# Side-chain swaps in a minibinder against a DUF402 protein

The starting design was a 94-residue minibinder that laid two helices against a DUF402 domain-containing protein from Nocardioidaceae. Every structure and binding effect described here was computed rather than measured.

Target: MAPRPDPRPVRVECQKWPHAPHWEFDAVLLGHDAVGTWLGITAGTLLASPTRAFNAAADHVTLVPHDAWWLATFYGHDPHRPFDVYVDIATPACWADESVVRAVDLDLDVIKGTTGRIWVDDEDEFAAHRVELGYPDEVVEQAVASCQEVLTAVTDGTGPFDGEHLAWIERLRQRRQDVER

Starting design: GPPAEFRDPKKREKAIKATKEAIELTKQFIFALAQFLYNLAVILDALEDAGDNSPEAEKAKKQTRAAIEQTQEGIDEAWEVKQDLKDFLKLLQQ

Here is the predicted structure of the unmutated complex.
Amino acid sequence: MAPRPDPRPVRVECQKWPHAPHWEFDAVLLGHDAVGTWLGITAGTLLASPTRAFNAAADHVTLVPHDAWWLATFYGHDPHRPFDVYVDIATPACWADESVVRAVDLDLDVIKGTTGRIWVDDEDEFAAHRVELGYPDEVVEQAVASCQEVLTAVTDGTGPFDGEHLAWIERLRQRRQDVER
Amino acid sequence: GPPAEFRDPKKREKAIKATKEAIELTKQFIFALAQFLYNLAVILDALEDAGDNSPEAEKAKKQTRAAIEQTQEGIDEAWEVKQDLKDFLKLLQQ
Repeated sequence: MAPRPDPRPVRVECQKWPHAPHWEFDAVLLGHDAVGTWLGITAGTLLASPTRAFNAAADHVTLVPHDAWWLATFYGHDPHRPFDVYVDIATPACWADESVVRAVDLDLDVIKGTTGRIWVDDEDEFAAHRVELGYPDEVVEQAVASCQEVLTAVTDGTGPFDGEHLAWIERLRQRRQDVER
Repeated sequence: GPPAEFRDPKKREKAIKATKEAIELTKQFIFALAQFLYNLAVILDALEDAGDNSPEAEKAKKQTRAAIEQTQEGIDEAWEVKQDLKDFLKLLQQ
């Protein structure tokens, strides 16, 4: 009998520059690869910010890269998924300890919808916030470069955007199905 | 420059304000649709867990699945509308 994996809880704390609270939610550690750490988020998980909250419509996974300026969220083939891919452009993630990860959201997003269309979002918000919140020039340069790199990778299905996430979603679902409430 | 009908500064300023408001409302609508998807998923799970195979139960499951698909399409369309509004805002601000 194989031992049941014991998923380590991880709290994700997204922030607005420099450290104001933004989206926060609970996740479980699924594993690591050369790109980064894969976190699982189950359907029904509360995602909350100071002004809004909603429940995750479907199981999804978030890739927290070791040293890149984004966090990538991927859905599987669930008929009730809201998106296929949602990438937040953010500062490189910082692990406060083994159970808390933080990143500063830099406004820009790259989204692939369920019909396969791809959008870059919140350029207006980015333009306003870089002045109002005082993003350093190097942060602005990294955010813009990261957004373009991500847009290309999502469009071309390269790197971590090549469908690898489906195996991580299956891993999340197997764990969920095995757990007695 | 801005489109001819919006070269009047007063008309342009009013259109800019309305477009920004529409963009914000579309963002709120997308969030509401995401929550609605969750609620539909909960309803579908409850219907499937009940194990009721009557014609009425099968119709309810089918209707719920159709609502989920329509809501997903609505989210994608709302993103498209949001992008169109942002493009229009750029034209107004030229």

On the binder's first helix, Phe31 rested against target Trp23, Arg52 and Phe54, while Gln35 and Tyr38 met the strand carrying target Asn55. On the second, Trp79 lay among target Phe83, Tyr86, Ile111 and Trp119. Both helices touched the target loop from Pro79 to Phe83, and salt bridges supplemented the packing.

## Round 1: L37I and I75Y

Swapping in L37I and I75Y gave a large predicted loss against the starting design, which served as the parent sequence until a variant improved on it. Binder Leu37 and Ile75 had both leaned on target Pro82. The variant could not be placed reliably, and neither swap could be blamed alone.

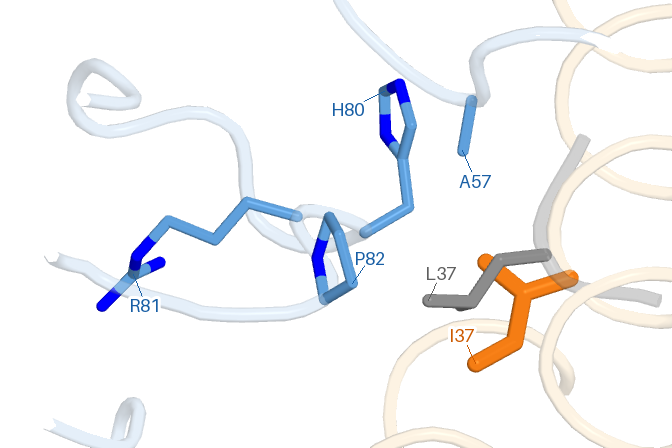
L37I beside target Ala57, His80 and Pro82, with the old side chain gray, the new one orange and target residues blue. These views use one predicted model apiece and draw its polar contacts as dashes; the text counts only contacts that most of the models share.

## Round 2: Q72I and I75V

With Q72I and I75V, predicted binding was reduced. Binder Gln72 had hydrogen-bonded to the backbone of target Pro79 and Arg81, which an isoleucine side chain cannot do. Valine also offered less reach toward target Pro82, but no dependable structure emerged to confirm either explanation.

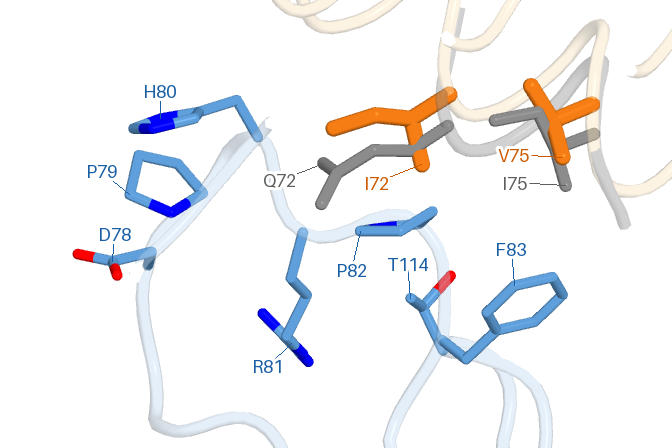
Q72I and I75V near target Pro79, Arg81 and Pro82.

## Round 3: Q72N

Q72N alone was predicted to diminish binding. Asparagine keeps glutamine's amide but is one carbon shorter. Although the variant's placement was uncertain, the loss suggested that the amide needed its full reach to meet the target loop's backbone.

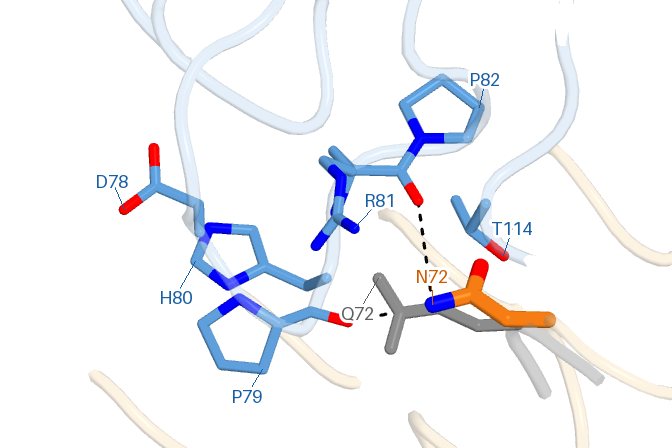
Q72N beside target Pro79, His80 and Arg81.

## Round 4: L37F

L37F made the design much less likely to bind, by the model. The binder's leucine had fitted against target His80 and Pro82. A rigid ring may have been too bulky there, though the model offered no clear arrangement to inspect.

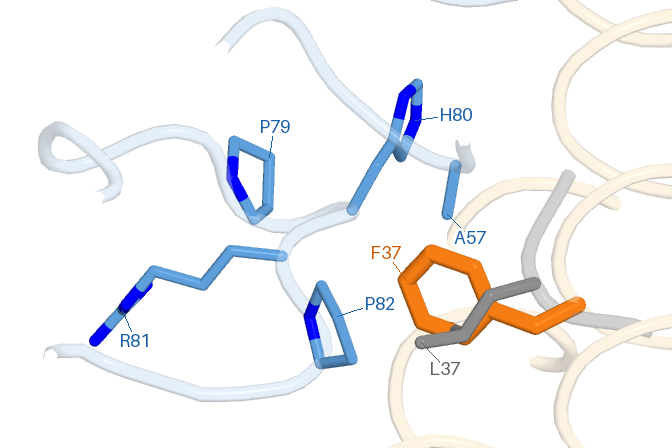
L37F near target Ala57, His80 and Pro82.

## Round 5: Y38D and K82M

Y38D with K82M was expected to be a far weaker binder. Binder Tyr38 had covered target Gly44, Asn55 and Ala57, and binder Lys82 had paired with target Asp121 and Asp122. The swaps removed a broad ring and a complementary charge together, and no convincing complex remained.

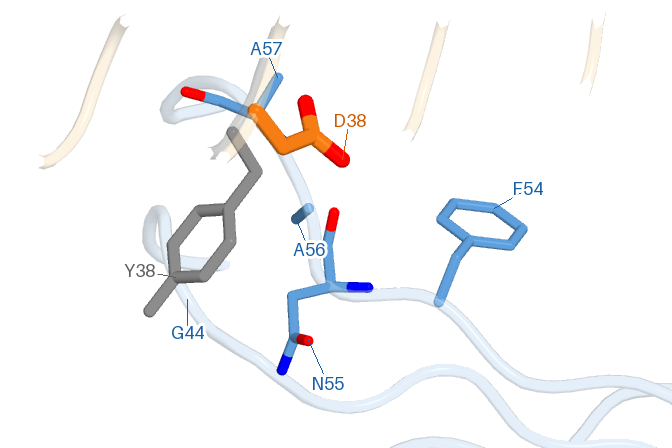
Y38D near target Gly44, Asn55 and Ala57, with the variant overlaid on the parent's pose.

## Round 6: E80W

E80W left predicted binding essentially unchanged and was not kept. Tryptophan still lay against target Arg117 but gave up glutamate's salt bridge, and binder Ile75 lost touch with target Pro82. Aromatic rings pack well on arginine, which may have compensated.

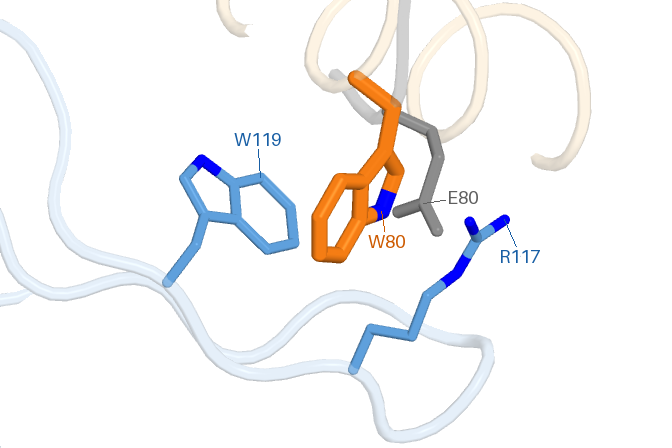
E80W beside target Arg117 and Trp119.

## Round 7: Q28D and Q72Y

Combining Q28D and Q72Y sharply reduced predicted binding. Binder Gln28 had only grazed target Arg52, whereas binder Gln72 had bonded to the target loop. Disruption at position 72 would agree with round 3, but the swaps were not separated and the binding geometry was unresolved.

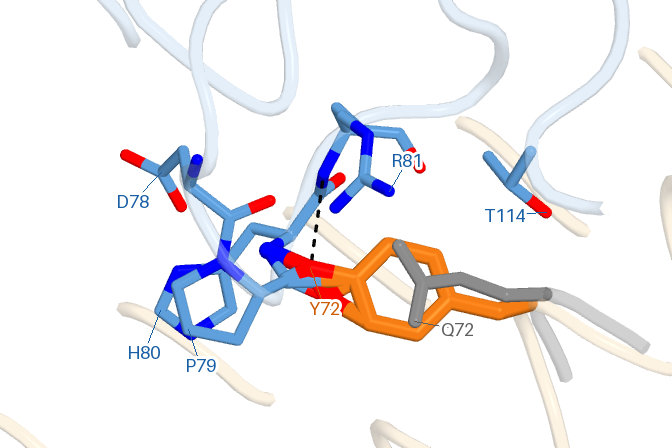
Q72Y near target Pro79, Arg81 and Thr114.

## Round 8: L37T

L37T brought a predicted loss. Threonine is shorter and more polar than leucine, and probably covered target His80 and Pro82 less well. With no trustworthy pose, this remained an inference.

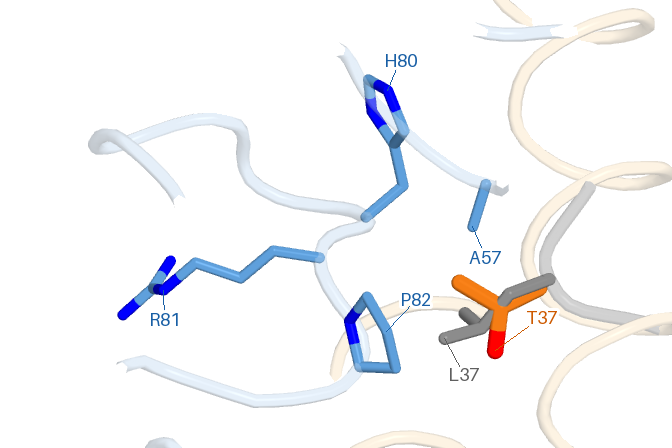
L37T beside target His80 and Pro82.

## Round 9: E24D

After E24D, the design was about as likely to bind, by the model, and the parent sequence stayed. The shorter acid lost its salt bridge to target Arg52, while binder Lys82 gained packing on target Asp121 and binder Lys86 bonded to the backbone of target Val120. The bridge was apparently dispensable, or its loss was offset.

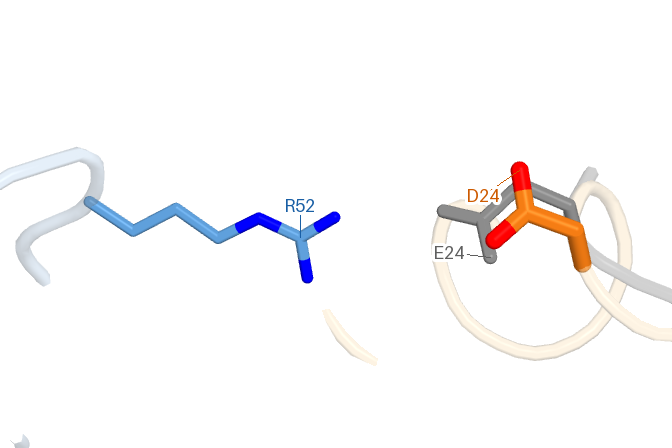
E24D and target Arg52.

## Round 10: A34L and I75V

A34L with I75V produced a predicted gain, and both entered the parent sequence. Binder Ala34 had scarcely reached target Ala57, but leucine extended to target Phe54 and Phe83. Binder Val75 gave up the contact with target Pro82 and only brushed Phe83. New hydrophobic packing at position 34 seemed the likelier cause, though this round alone could not establish it.

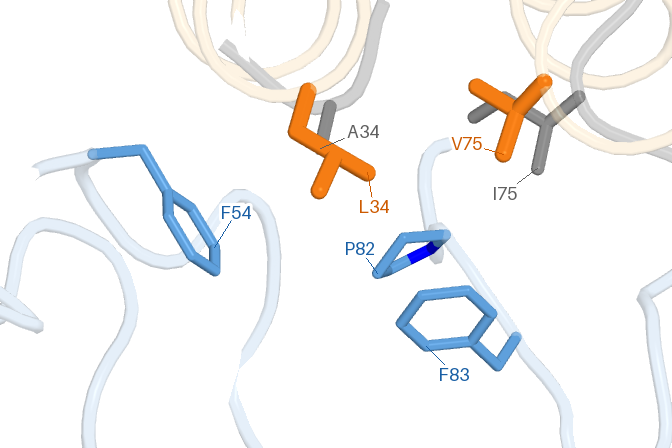
A34L and I75V near target Phe54, Pro82 and Phe83.

## Round 11: Q35K and L37M

Q35K and L37M were predicted to diminish binding relative to the new parent sequence. Binder Lys35 lacked glutamine's hydrogen bonds to the side chain and backbone of target Asn55. Binder Met37 touched target His80 in place of Ala57 and Pro82. Either change could have been responsible.

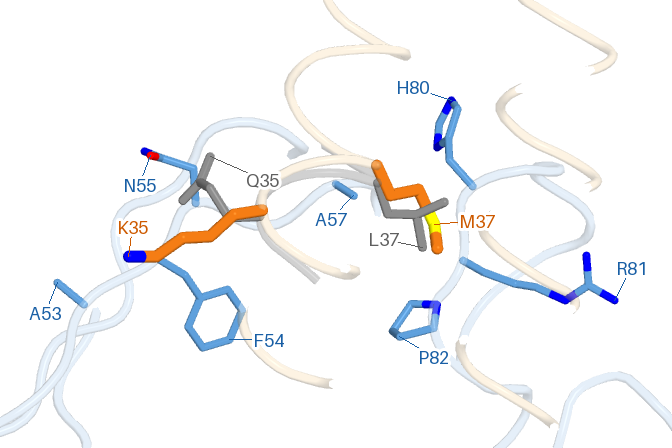
Q35K and L37M near target Asn55, Ala57, His80 and Pro82.

## Round 12: F31D and K86Y

The variant carrying F31D and K86Y was expected to be a weaker binder. Binder Asp31 formed a salt bridge with target Arg52 but abandoned the packing on Trp23 and Phe54. At binder position 86, tyrosine replaced salt bridges with hydrogen bonds to target Asp122 and Glu125. The new polar contacts apparently did not repay what was lost.

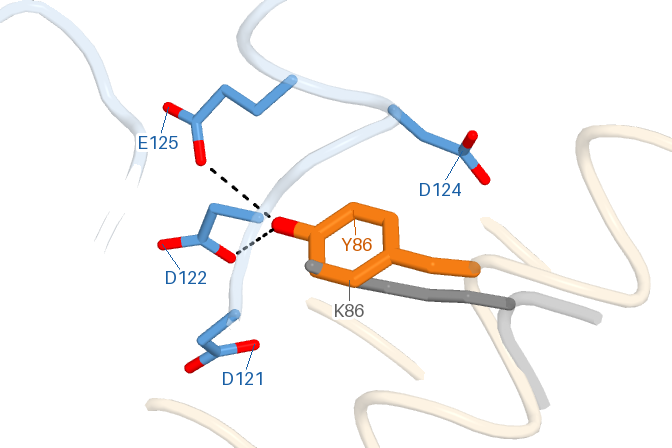
K86Y beside target Asp122, Asp124 and Glu125.

## Round 13: F31L

Predicted binding fell with F31L. Leucine still met target Trp23, Arg52 and Phe54, although binder Asp76 lost its hydrogen bonds to target Thr115. A flat aromatic face may suit this patch of rings and arginine better than a branched aliphatic chain.

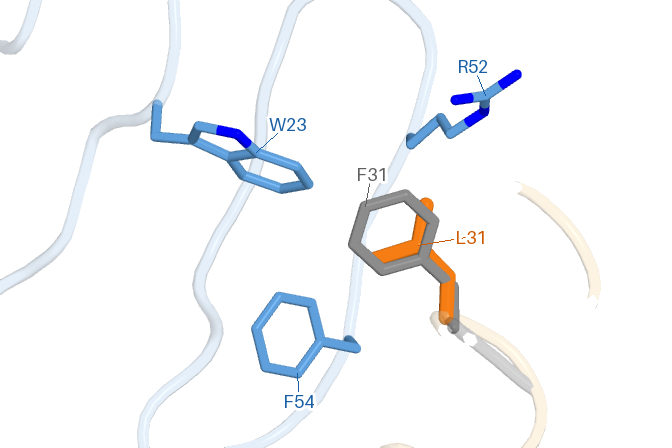
F31L among target Trp23, Arg52 and Phe54.

## Round 14: W79L

W79L made no appreciable difference to predicted binding and was not carried forward. Leucine retained contact with target Trp119 but lost Phe83 and Ile111. New contacts from binder Leu34 to target Pro82, and from binder Gln72 and Asp76 to target Thr114, may have balanced this.

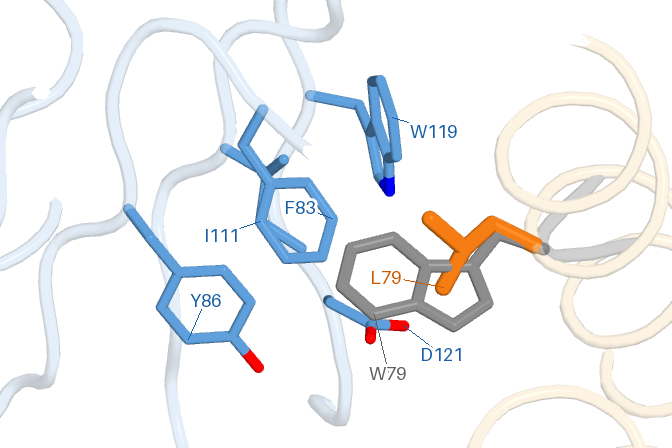
W79L near target Phe83, Ile111 and Trp119.

## Round 15: L37F and Q72D

Together, L37F and Q72D caused a large predicted loss. The model found no settled position for the variant. L37F had been very costly alone, and aspartate cannot donate the hydrogen bonds that glutamine offers a backbone, so both may have disturbed the fit to the target loop.

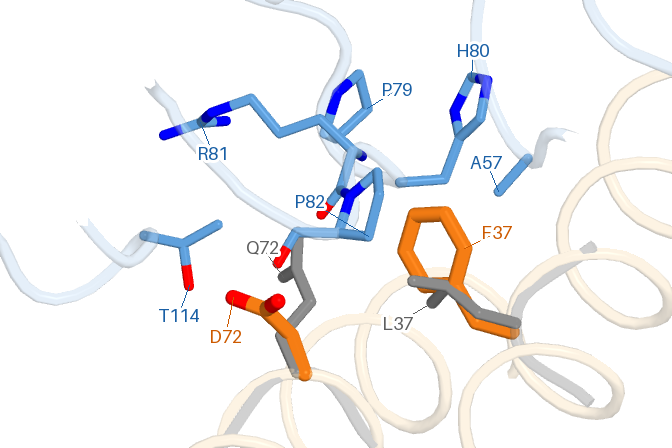
L37F and Q72D near target Pro79, His80, Arg81 and Pro82, with the variant overlaid on the parent's pose.

## Round 16: V75I

V75I was predicted to boost binding and joined the parent sequence. Valine had brushed target Phe83 and isoleucine made no persistent target contact, so the contacts did not explain the gain. The design now differed from the start only by A34L, which isolated that swap as favorable.

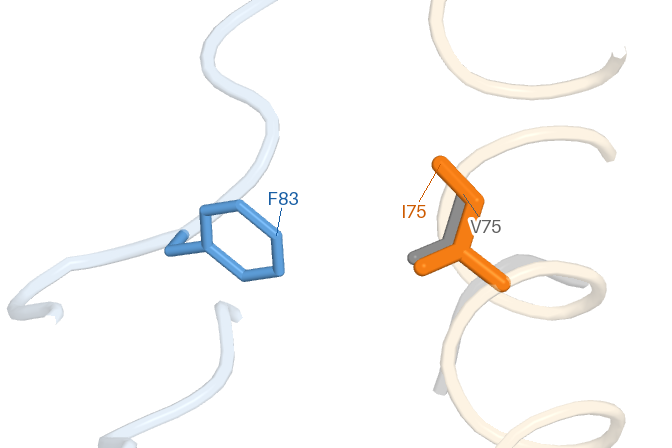
V75I beside target Phe83.

## Round 17: Q28D and W79Y

Q28D with W79Y greatly improved predicted binding, and both were kept. Binder Asp28 turned a glancing contact with target Arg52 into a salt bridge. Binder Tyr79 stayed against target Phe83, Ile111 and Trp119, exchanging target Tyr86 for Asp121. Binder Tyr38 and Ile75 also gained packing on target Ala56 and Phe83, respectively. Charge pairing and a smaller ring may both have helped, but neither was tested alone.

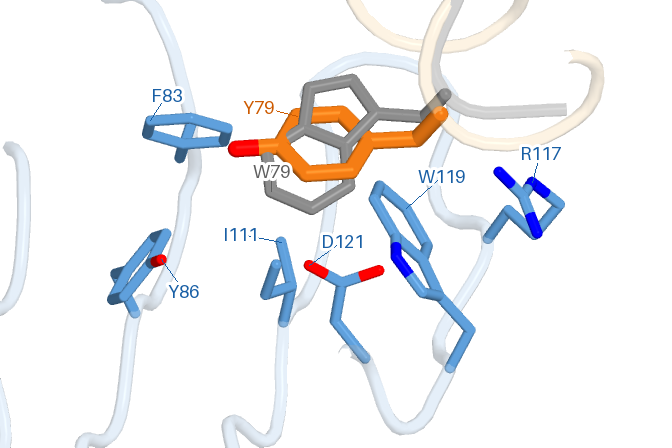
W79Y among target Phe83, Ile111, Trp119 and Asp121.

## Round 18: F31D and Y79W

F31D and Y79W left the design far less likely to bind, by the model, and were discarded. Binder Asp31 took over target Arg52 from binder Asp28, and the packing on target Trp23 and Phe54 vanished. Binder Trp79 still occupied its hydrophobic patch. Losing the ring at position 31 was a plausible cause, as in round 12, though Y79W may have contributed.

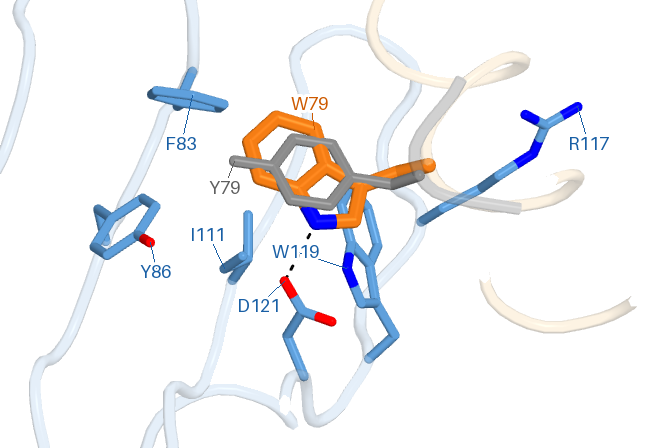
Y79W near target Phe83, Tyr86, Trp119 and Asp121.

## The final design and what the target wants

The best design was that of round 17. It carried Q28D, A34L and W79Y and was expected to be a far stronger binder than the start.

Final design: GPPAEFRDPKKREKAIKATKEAIELTKDFIFALLQFLYNLAVILDALEDAGDNSPEAEKAKKQTRAAIEQTQEGIDEAYEVKQDLKDFLKLLQQ

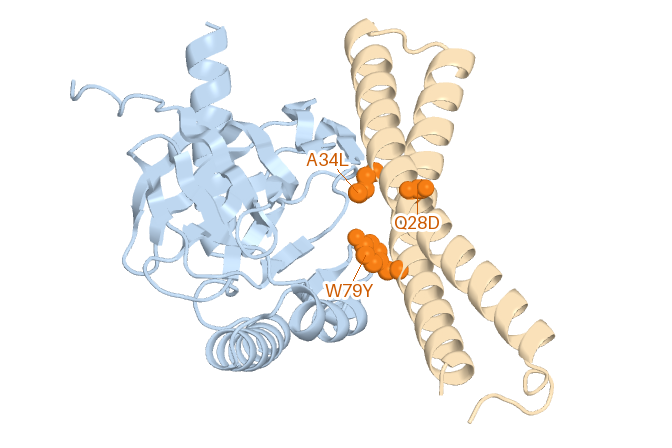
The final complex, with the target pale blue, the binder pale orange and side chains that differ from the start as orange spheres.

On the binder's first helix, the predictions favored phenylalanine at 31 against target Trp23, Arg52 and Phe54, and leucine at 34 against target Phe54 and Phe83. Beside the target's His80 loop, they favored binder Leu37 for packing and Gln72 for backbone hydrogen bonds, and every variant that altered either fared worse. Binder Gln35 and Tyr38 also appeared worth keeping, although each was changed only in a pair.

The best combination placed binder Ile75 and Tyr79 against target Phe83, binder Asp28 opposite target Arg52, and binder Lys82 and Lys86 along the target's acidic stretch from Asp121 to Asp124. Binder positions 24, 79 and 80 each tolerated a single swap. The predictions argued against bulky or small polar residues at 37, a shorter side chain at 72, and giving up the ring at 31, even in exchange for a salt bridge.